Side-chain edits in a minibinder against a Bacteroidota acetyltransferase

The binder covers a surface of a Bacteroidota acetyltransferase where strands, loops and helices meet, and where leucines and tyrosines lie among polar and charged residues. All structures and changes in binding described here come from prediction, not from measurement.

Target sequence: MLQTDRIYLRAPEPSDLDFLYLFENDTALWPVSLSVTPFSREALRQYLENATLDIYAARQLRLMICLQEEDTVMGSIDLFDFEPLHQRAGIGIALTPKYQGKGYGQEALKLLETYCTQVLQLHQLYCTVTQSNAGSLHLFRQAGYQEIGIRKEWLKTPSGWQDVVEFQKLLFQTR

Starting design, a 65-residue minibinder: ELLDFGESGDDAYYRERIERLYEAVRDYPNKAAVLRGYADIYVAKRPAEVRRKAQAYIDRVLAAQ

Predicted starting complex, target first:
Amino acid sequence: MLQTDRIYLRAPEPSDLDFLYLFENDTALWPVSLSVTPFSREALRQYLENATLDIYAARQLRLMICLQEEDTVMGSIDLFDFEPLHQRAGIGIALTPKYQGKGYGQEALKLLETYCTQVLQLHQLYCTVTQSNAGSLHLFRQAGYQEIGIRKEWLKTPSGWQDVVEFQKLLFQTR
Amino acid sequence: ELLDFGESGDDAYYRERIERLYEAVRDYPNKAAVLRGYADIYVAKRPAEVRRKAQAYIDRVLAAQ
């Protein structure tokens, strides 16, 4: 169901521990939506073994983006701040550099957007992208998200404050 | 072909998670779609026997309504 000819989306598994350990530490400054993924190896192991996977209770969902051919994990796509009463959620995506720029991000977004409309009955998705993340800015612009504004000096980093761009997409069946 | 990462009792593992999900969604009109979507997300790449059992349990839970 959540797949194309090239990729599929699935829940995290205990075997993803090494990937997530490196991936989370490598993408800590990216606008990854979920704060429930711990960065220590032991905390990640416990998360993978004991996580409640229920989006209606947890208000979040993490999916691994995988290649069909070799089952290689390329990154993750996430829903956060899930509000079923208001039919909305935040969305975030990150791919390891090896798999960027090859259309995999657009495929993953389309898959998850279809799941959001057909299964979760969401009316809209939104995301927050740091101004410095050119790849994600391009991705959401190409996916038809509207830039609704900039939050100035939203992230404090060692090199100073960074702005973020806010995106929104209203979901329609014809999309 | 190895079937061991569900821990002992793959049936119990997925049954427990499906029950928790149902309790969380039973008051929503799209609960059937959510439960079936669980199989597509969490079970789709598991061995065929595991997939069949999990889907059969989902159908049983939905039919009991």
């Amino acid at each position: 169901m959540l797949q194309t000819d090239r990729i599929y989306l699935r829940a995290p598994e205990p075997s993803d521990l090494d990937f997530l350990y490196l991936f989370e530490n490598d993408t800590a400054l990216w606008p990854v939506s979920l704060s429930v993924t711990p960065f220590s190896r032991e905390a990640l192991r416990q998360y993978l073994e004991n996580a409640t996977l229920d989006i209606y209770a947890a208000r979040q969902l993490r999916l691994m983006i995988c290649l069909q051919e070799e089952d290689t994990v390329m990154g993750s796509i996430d829903l956060f701040d899930f509000e079923p009463l208001h039919q909305r959620a935040g969305i975030g995506i990150a791919l390891t550099p090896k798999y960027q720029g090859k259309g995999y991000g657009q495929e993953a977004l389309k898959l998850l957007e279809t799941y959001c409309t057909q299964v979760l009955q969401l009316h809209q998705l939104y995301c927050t992208v740091t101004q410095s993340n050119a790849g994600s800015l391009h991705l959401f612009r190409q996916a038809g998200y509207q830039e609704i504004g900039i939050r100035k000096e939203w992230l404090k980093t060692p090199s100073g404050w960074q702005d973020v761009v806010e995106f929104q997409k209203l979901l329609f069946q014809t999309r | 072909e190895l079937l061991d990462f569900g821990e002992s009792g793959d049936d119990a593992y997925y049954r427990e998670r499906i029950e928790r999900l149902y309790e969380a969604v039973r008051d929503y009109p799209n609960k059937a779609a959510v439960l079936r979507g669980y199989a597509d997300i969490y079970v789709a790449k598991r061995p065929a026997e595991v997939r069949r059992k999990a889907q059969a349990y989902i159908d049983r839970v939905l039919a009991a309504q």

At the start, binder V25 in helix 1, Y28 and N30 in the following loop, and V34 in helix 2 gather around target Y56. Farther along helix 2, binder I41 rests against target L2, A11, L63 and Y115. Each variant is made from the best design so far and compared with it.

Variant 1 makes the helix 2 edits V34H and G37M, and predicted binding is much weaker. Binder V34 originally lies against target Y56, and G37 grazes target Y115. The variant has no reliable bound position, perhaps because this face of the helix lacks room for the larger side chains.

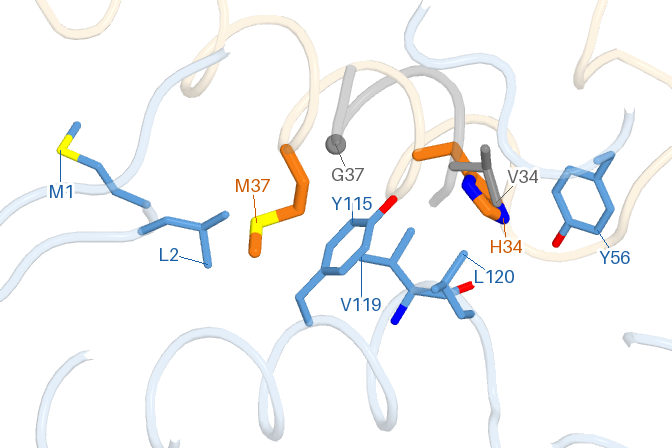
V34H and G37M are shown with target Y56, Y115 and V119, with old side chains gray, new ones orange and target residues blue. The close-ups each come from a single predicted structure, whose polar contacts are dashed; the text counts only contacts that most of the models share.

Variant 2 combines D27G, Y42L and K45R, which together are predicted to be harmless. Loop position 27 has no lasting target contact either way. Leucine 42 loses the tyrosine's hydrogen bond to the target L53 backbone, while R45, in the loop after helix 2, forms salt bridges with target E13 and D71 despite nearing the positive target R10. Losses and gains may cancel, and the starting design is retained.

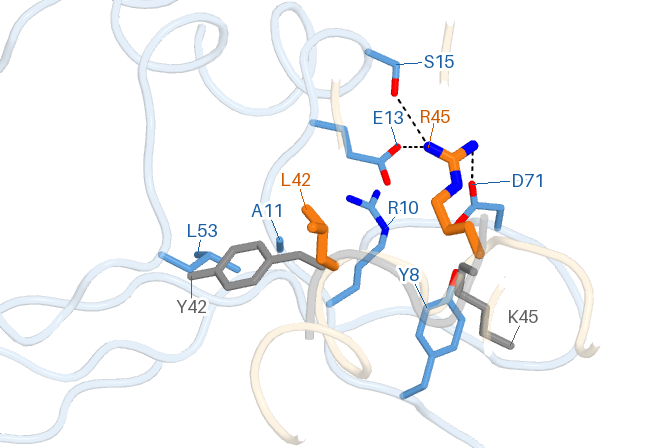
K45R and Y42L are shown with target Y8, R10, E13, L53 and D71.

With N30V and V34I, variant 3 is far inferior by the score and cannot be placed with confidence. Binder N30 normally hydrogen-bonds to target Y56 and the target V119 backbone. A valine side chain can make neither bond, although added bulk at position 34 could also be responsible.

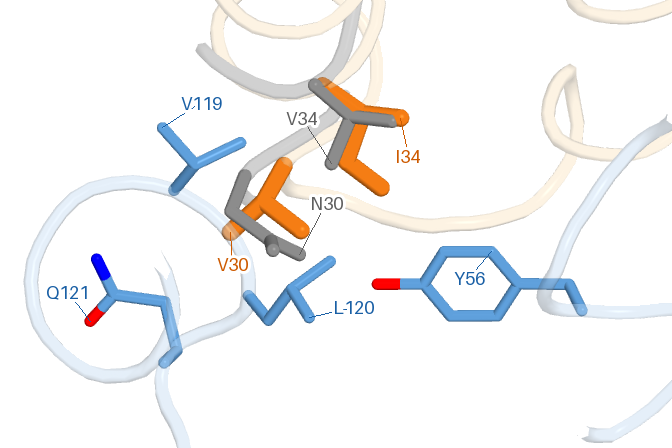
N30V and V34I appear with target Y56, V119, L120 and Q121.

R20Y and N30Y, in variant 4, are predicted to be very harmful, and the binding position is again uncertain. Since binder R20 in helix 1 has no stable contact to lose, the likelier cause is that a large ring cannot reproduce the compact hydrogen bonding of N30.

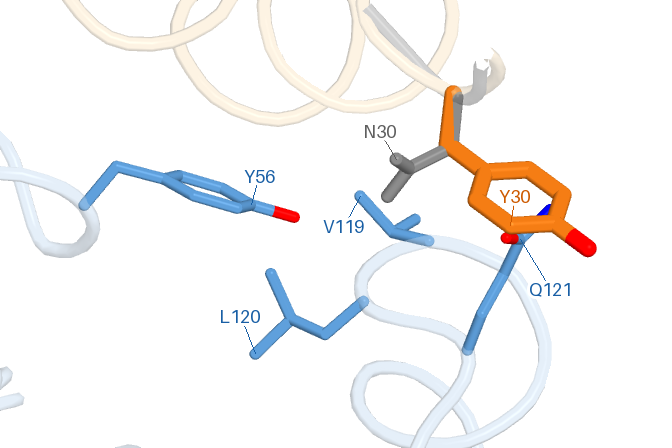
N30Y, laid onto the earlier design's pose, is shown with target Y56, V119 and Q121.

Variant 5 carries I41L and Y42L, and predicted binding is about the same. Binder L41 keeps the packing against target L2, L63 and Y115 and the backbone hydrogen bond with target A11, suggesting that either aliphatic shape fits. Position 42 again loses its bond to target L53, possibly offset as binder Y38 meets that residue and binder R46 pairs with target E13. Neither edit is kept.

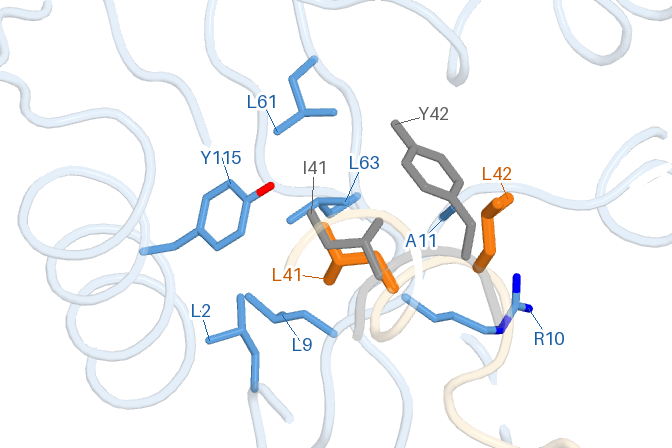
I41L and Y42L are drawn with target L2, A11, L63 and Y115.

Variant 6 introduces R20K and K45R, and predicted binding is stronger. Binder K20 now touches target A57. R45 keeps the lysine's contact with target Y8, extends along target R10 and forms a salt bridge with target E13. Arginine's broad, flat end group suits both packing and ion pairing, which may outweigh repulsion from R10, but the two edits are not tested separately. Both are carried forward.

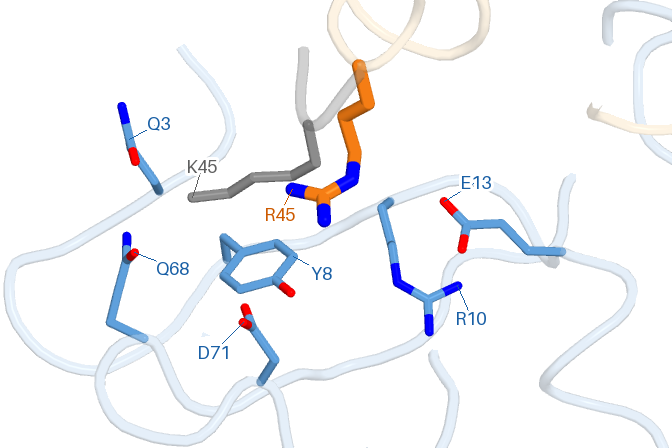
K45R is shown with target Y8, R10 and E13.

L3A and Y42L make variant 7 inferior by the score. Binder position 3 loses only a glancing contact with target P14, whereas position 42 gives up its packing against target T52 and D54 and its bond to the target L53 backbone. The binder shifts. Y42L is tolerated in variants 2 and 5, so its cost may depend on the accompanying edits or on the tyrosine's wider contacts in this background.

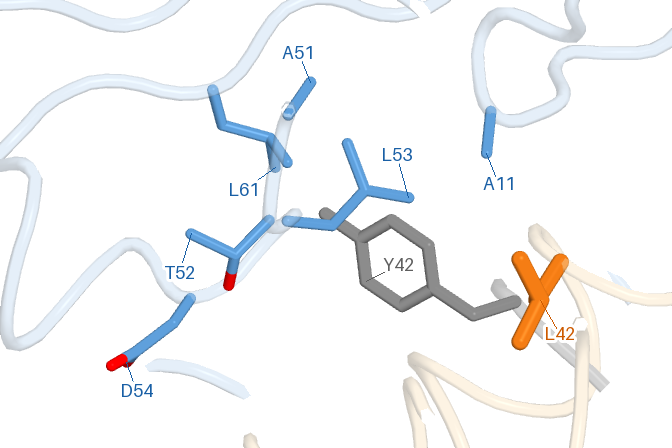
Y42L appears with target A11, T52, L53 and D54.

In variant 8, Y38A and R46K give weaker predicted binding. Binder Y38 lies against target T52 and D54 and hydrogen-bonds to the T52 backbone; alanine reaches only target L53 as the binder moves. In the loop, K46 fails to keep the arginine's salt bridge with target E13. Either loss could matter.

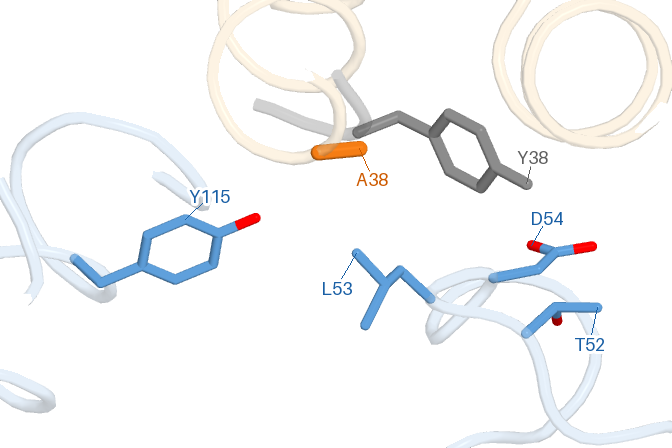
Y38A is drawn with target T52, L53, D54 and Y115.

Variant 9 brings together L21K, A24L and N30M, a set predicted to be very harmful. All three original residues contact target Y56, and no dependable pose emerges without them. Methionine lacks the asparagine's hydrogen-bonding amide and lysine puts a charge at a packing position, so several causes are plausible.

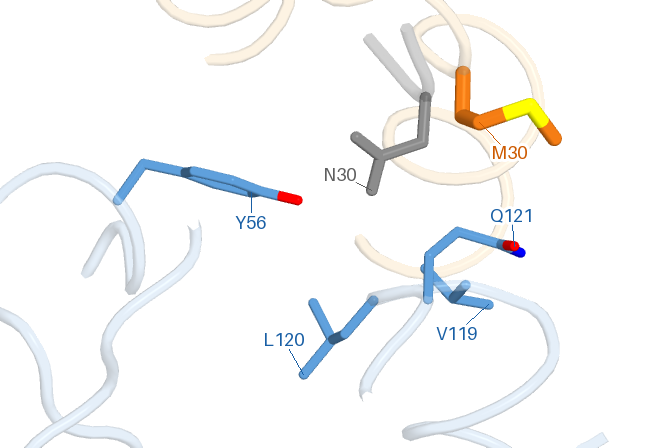
N30M is shown with target Y56, V119, L120 and Q121.

With L2H and Y13E in variant 10, predicted binding is weaker. Binder L2 only brushes the target, but Y13 in helix 1 both packs against and hydrogen-bonds to target T52. Neither replacement holds a contact, and the shifted binder loses the packing of its L21 and A24 on target Y56. The tyrosine may help to seat helix 1.

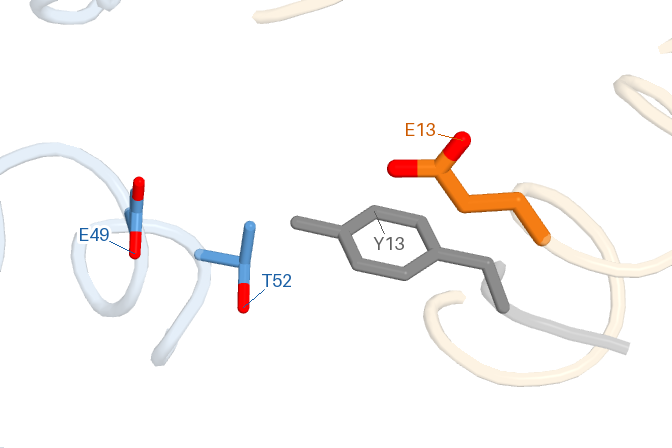
Y13E appears with target E49 and T52.

Variant 11, with A12R, A24S and D40E, is superior by the score and becomes the best design so far. Binder position 12 still has no lasting contact, S24 touches target Y56 less than alanine does, and position 40 still skims target M1. Binder I41 gains packing against target A11 and L63, but other contacts disappear, so the improvement has no clear structural explanation.

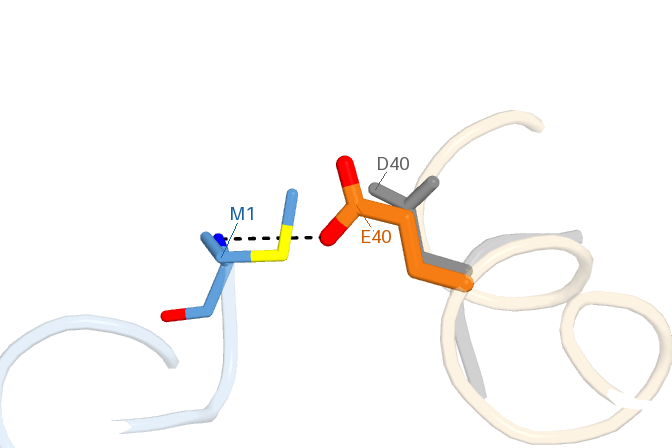
D40E is shown with target M1.

In variant 12, the pair A33Q and Y38W is predicted to be helpful. Binder Q33 in helix 2, like the alanine, makes only light contact around target Q118 and V119. Y38 is by now loosely engaged, whereas W38 packs against target L53 and hydrogen-bonds to its backbone. Binder Y13 and R17 trade their bonds to target T52 for packing on L53, and binder S24 bonds to target D54. Tryptophan, with a wide ring and a hydrogen-bond donor, plausibly suits this target loop, though its effect is not isolated. Both edits are kept.

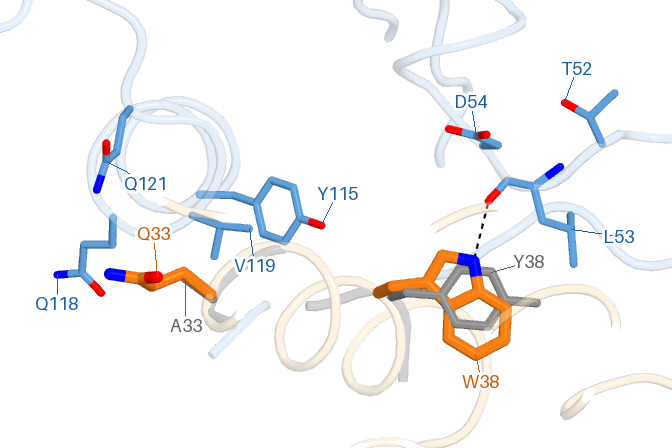
Y38W and A33Q are drawn with target T52, L53, Q118 and V119.

Variant 13 makes S24R and Y28W, and predicted binding is much weaker. Binder R24 turns the hydrogen bond with target D54 into a salt bridge, but W28 keeps only target Y56, losing target P84 and L85. Binder V25 also loses its packing on Y56, and binder N30 its bond to it. The new ion pair apparently cannot repay this disruption.

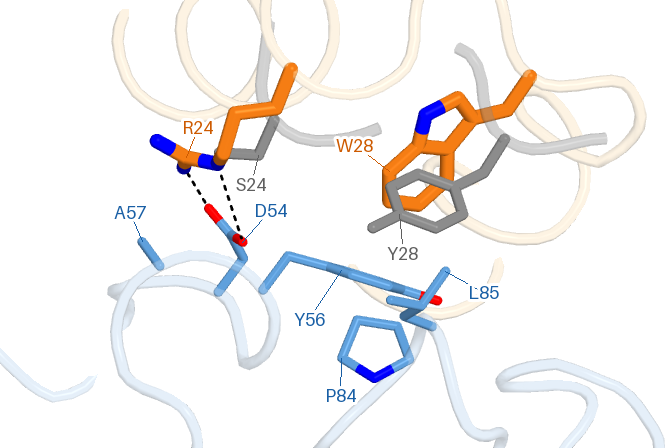
S24R and Y28W appear with target D54, Y56, P84 and L85.

W38Y, A44P and R45G leave variant 14 far inferior by the score. Binder position 38 loses its hold on target L53, and glycine 45 has no side chain to lay against target Y8 and R10. Binder P44 gains a contact with R10, which seems a poor substitute for the losses at both sites.

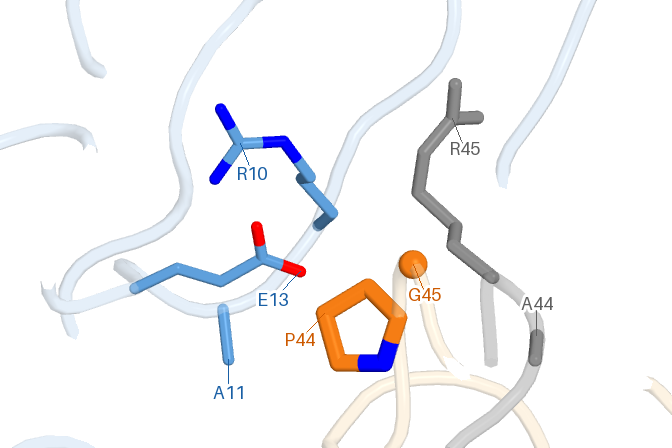
R45G and A44P are shown with target R10, A11 and E13, with the old binder laid onto the new pose.

For variant 15, which carries Y13I, V25T and Q33N, predicted binding is far weaker. Binder T25 still meets target Y56, and N33 gains a hydrogen bond to the target Q118 backbone. However, binder positions 13 and 17 no longer pack against target L53, and binder W38 loses its bond there. The looser grip on this loop may account for the result.

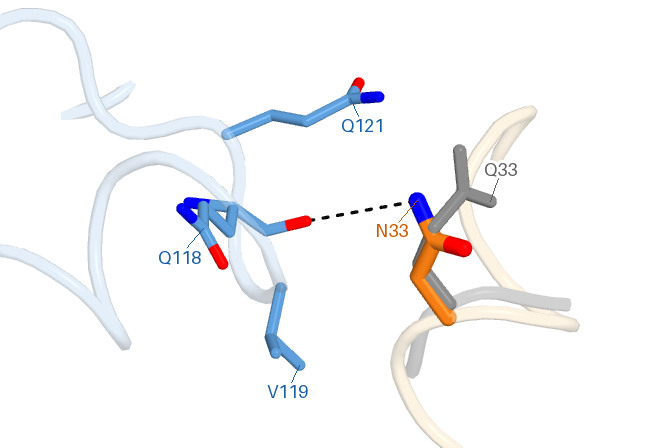
Q33N is drawn with target Q118, V119 and Q121.

G37I and E40Y, in variant 16, are predicted to be very harmful. Binder G37 sits close enough to target Y115 to hydrogen-bond through its backbone. I37 instead packs against target Y115 and V119, and Y40 bonds to target Q3, but the binder shifts and helix 1 loses packing against target L53 and D54. The added bulk probably makes local contacts at the expense of the overall fit.

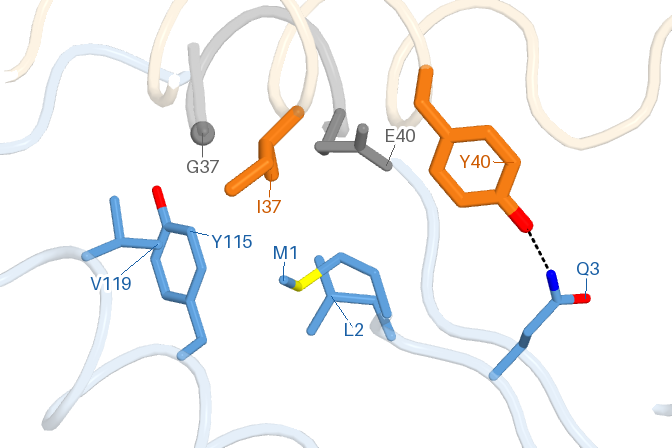
G37I and E40Y appear with target L2, Q3, Y115 and V119.

Variant 17 pairs L21K with R45Y and is greatly inferior by the score, with no trustworthy placement. The edits replace a leucine that rests on target D54 and an arginine that engages target Y8 and R10. Lysine might seem a natural partner for D54, but it may be costly to bury where leucine packs.

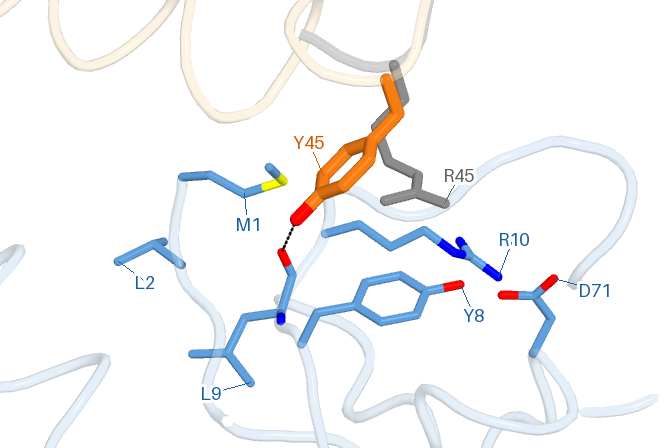
R45Y is shown with target Y8, R10 and D71.

With Q33F, V34M and I41R, variant 18 has much weaker predicted binding, and its position on the target is unresolved. Binder I41 occupies a hydrophobic patch of target L2, A11, L61, L63 and Y115, where a charge is likely to be unfavorable. The larger side chains at binder positions 33 and 34 may add crowding.

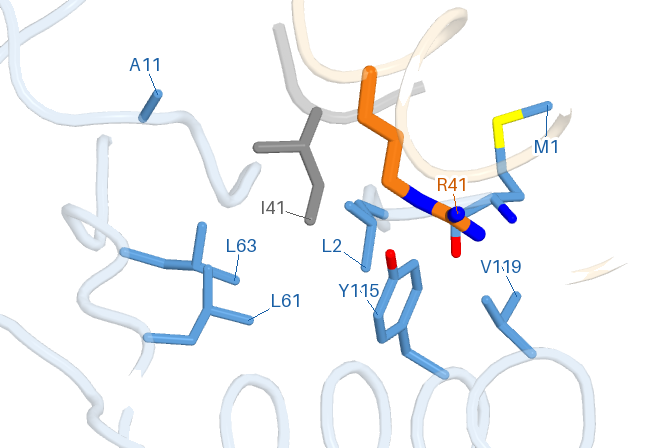
I41R, laid onto the earlier design's pose, is drawn with target L2, A11, L61, L63 and Y115.

The best design overall is variant 12, which carries A12R, R20K, A24S, A33Q, Y38W, D40E and K45R. Its predicted binding is much stronger than that of the starting design, and its interface is modelled with confidence.

Final sequence: ELLDFGESGDDRYYRERIEKLYESVRDYPNKAQVLRGWAEIYVARRPAEVRRKAQAYIDRVLAAQ

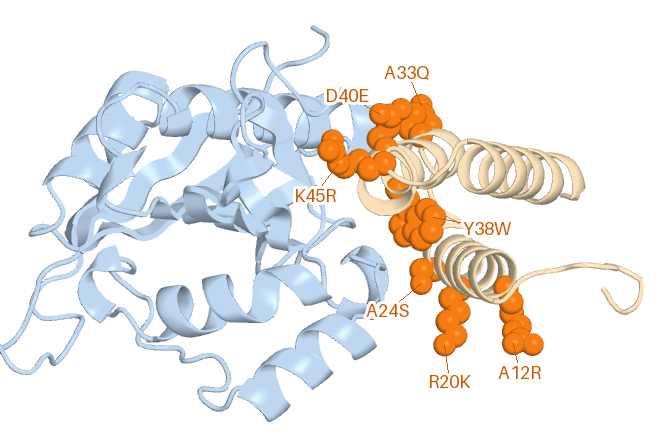
The whole final complex is shown with the target pale blue, the binder pale orange and the side chains that differ from the start as orange spheres.

The predictions favor a binder that holds several parts of this surface at once, although the combined edits make each single-position preference an inference. Around target Y56, they favor compact valines at binder positions 25 and 34, a tyrosine at 28 that also reaches target P84 and L85, and a hydrogen-bonding asparagine at 30. Along target L53 and D54, they favor aromatic binder residues Y13, W38 and Y42, supported by packing from R17 and L21 and a small polar S24. The hydrophobic patch around target L63 suits isoleucine or leucine at binder position 41, close approach to target Y115 suits glycine at 37, and the target strand bearing Y8 and R10 suits arginine at 45.

The predictions disfavor variants that replace binder N30, enlarge positions 34 or 37, put a positive charge at 21 or 41, or remove the ring at 13 or 38. They also weigh against gaining a salt bridge or hydrogen bond at the price of the existing hold on target L53 or Y56.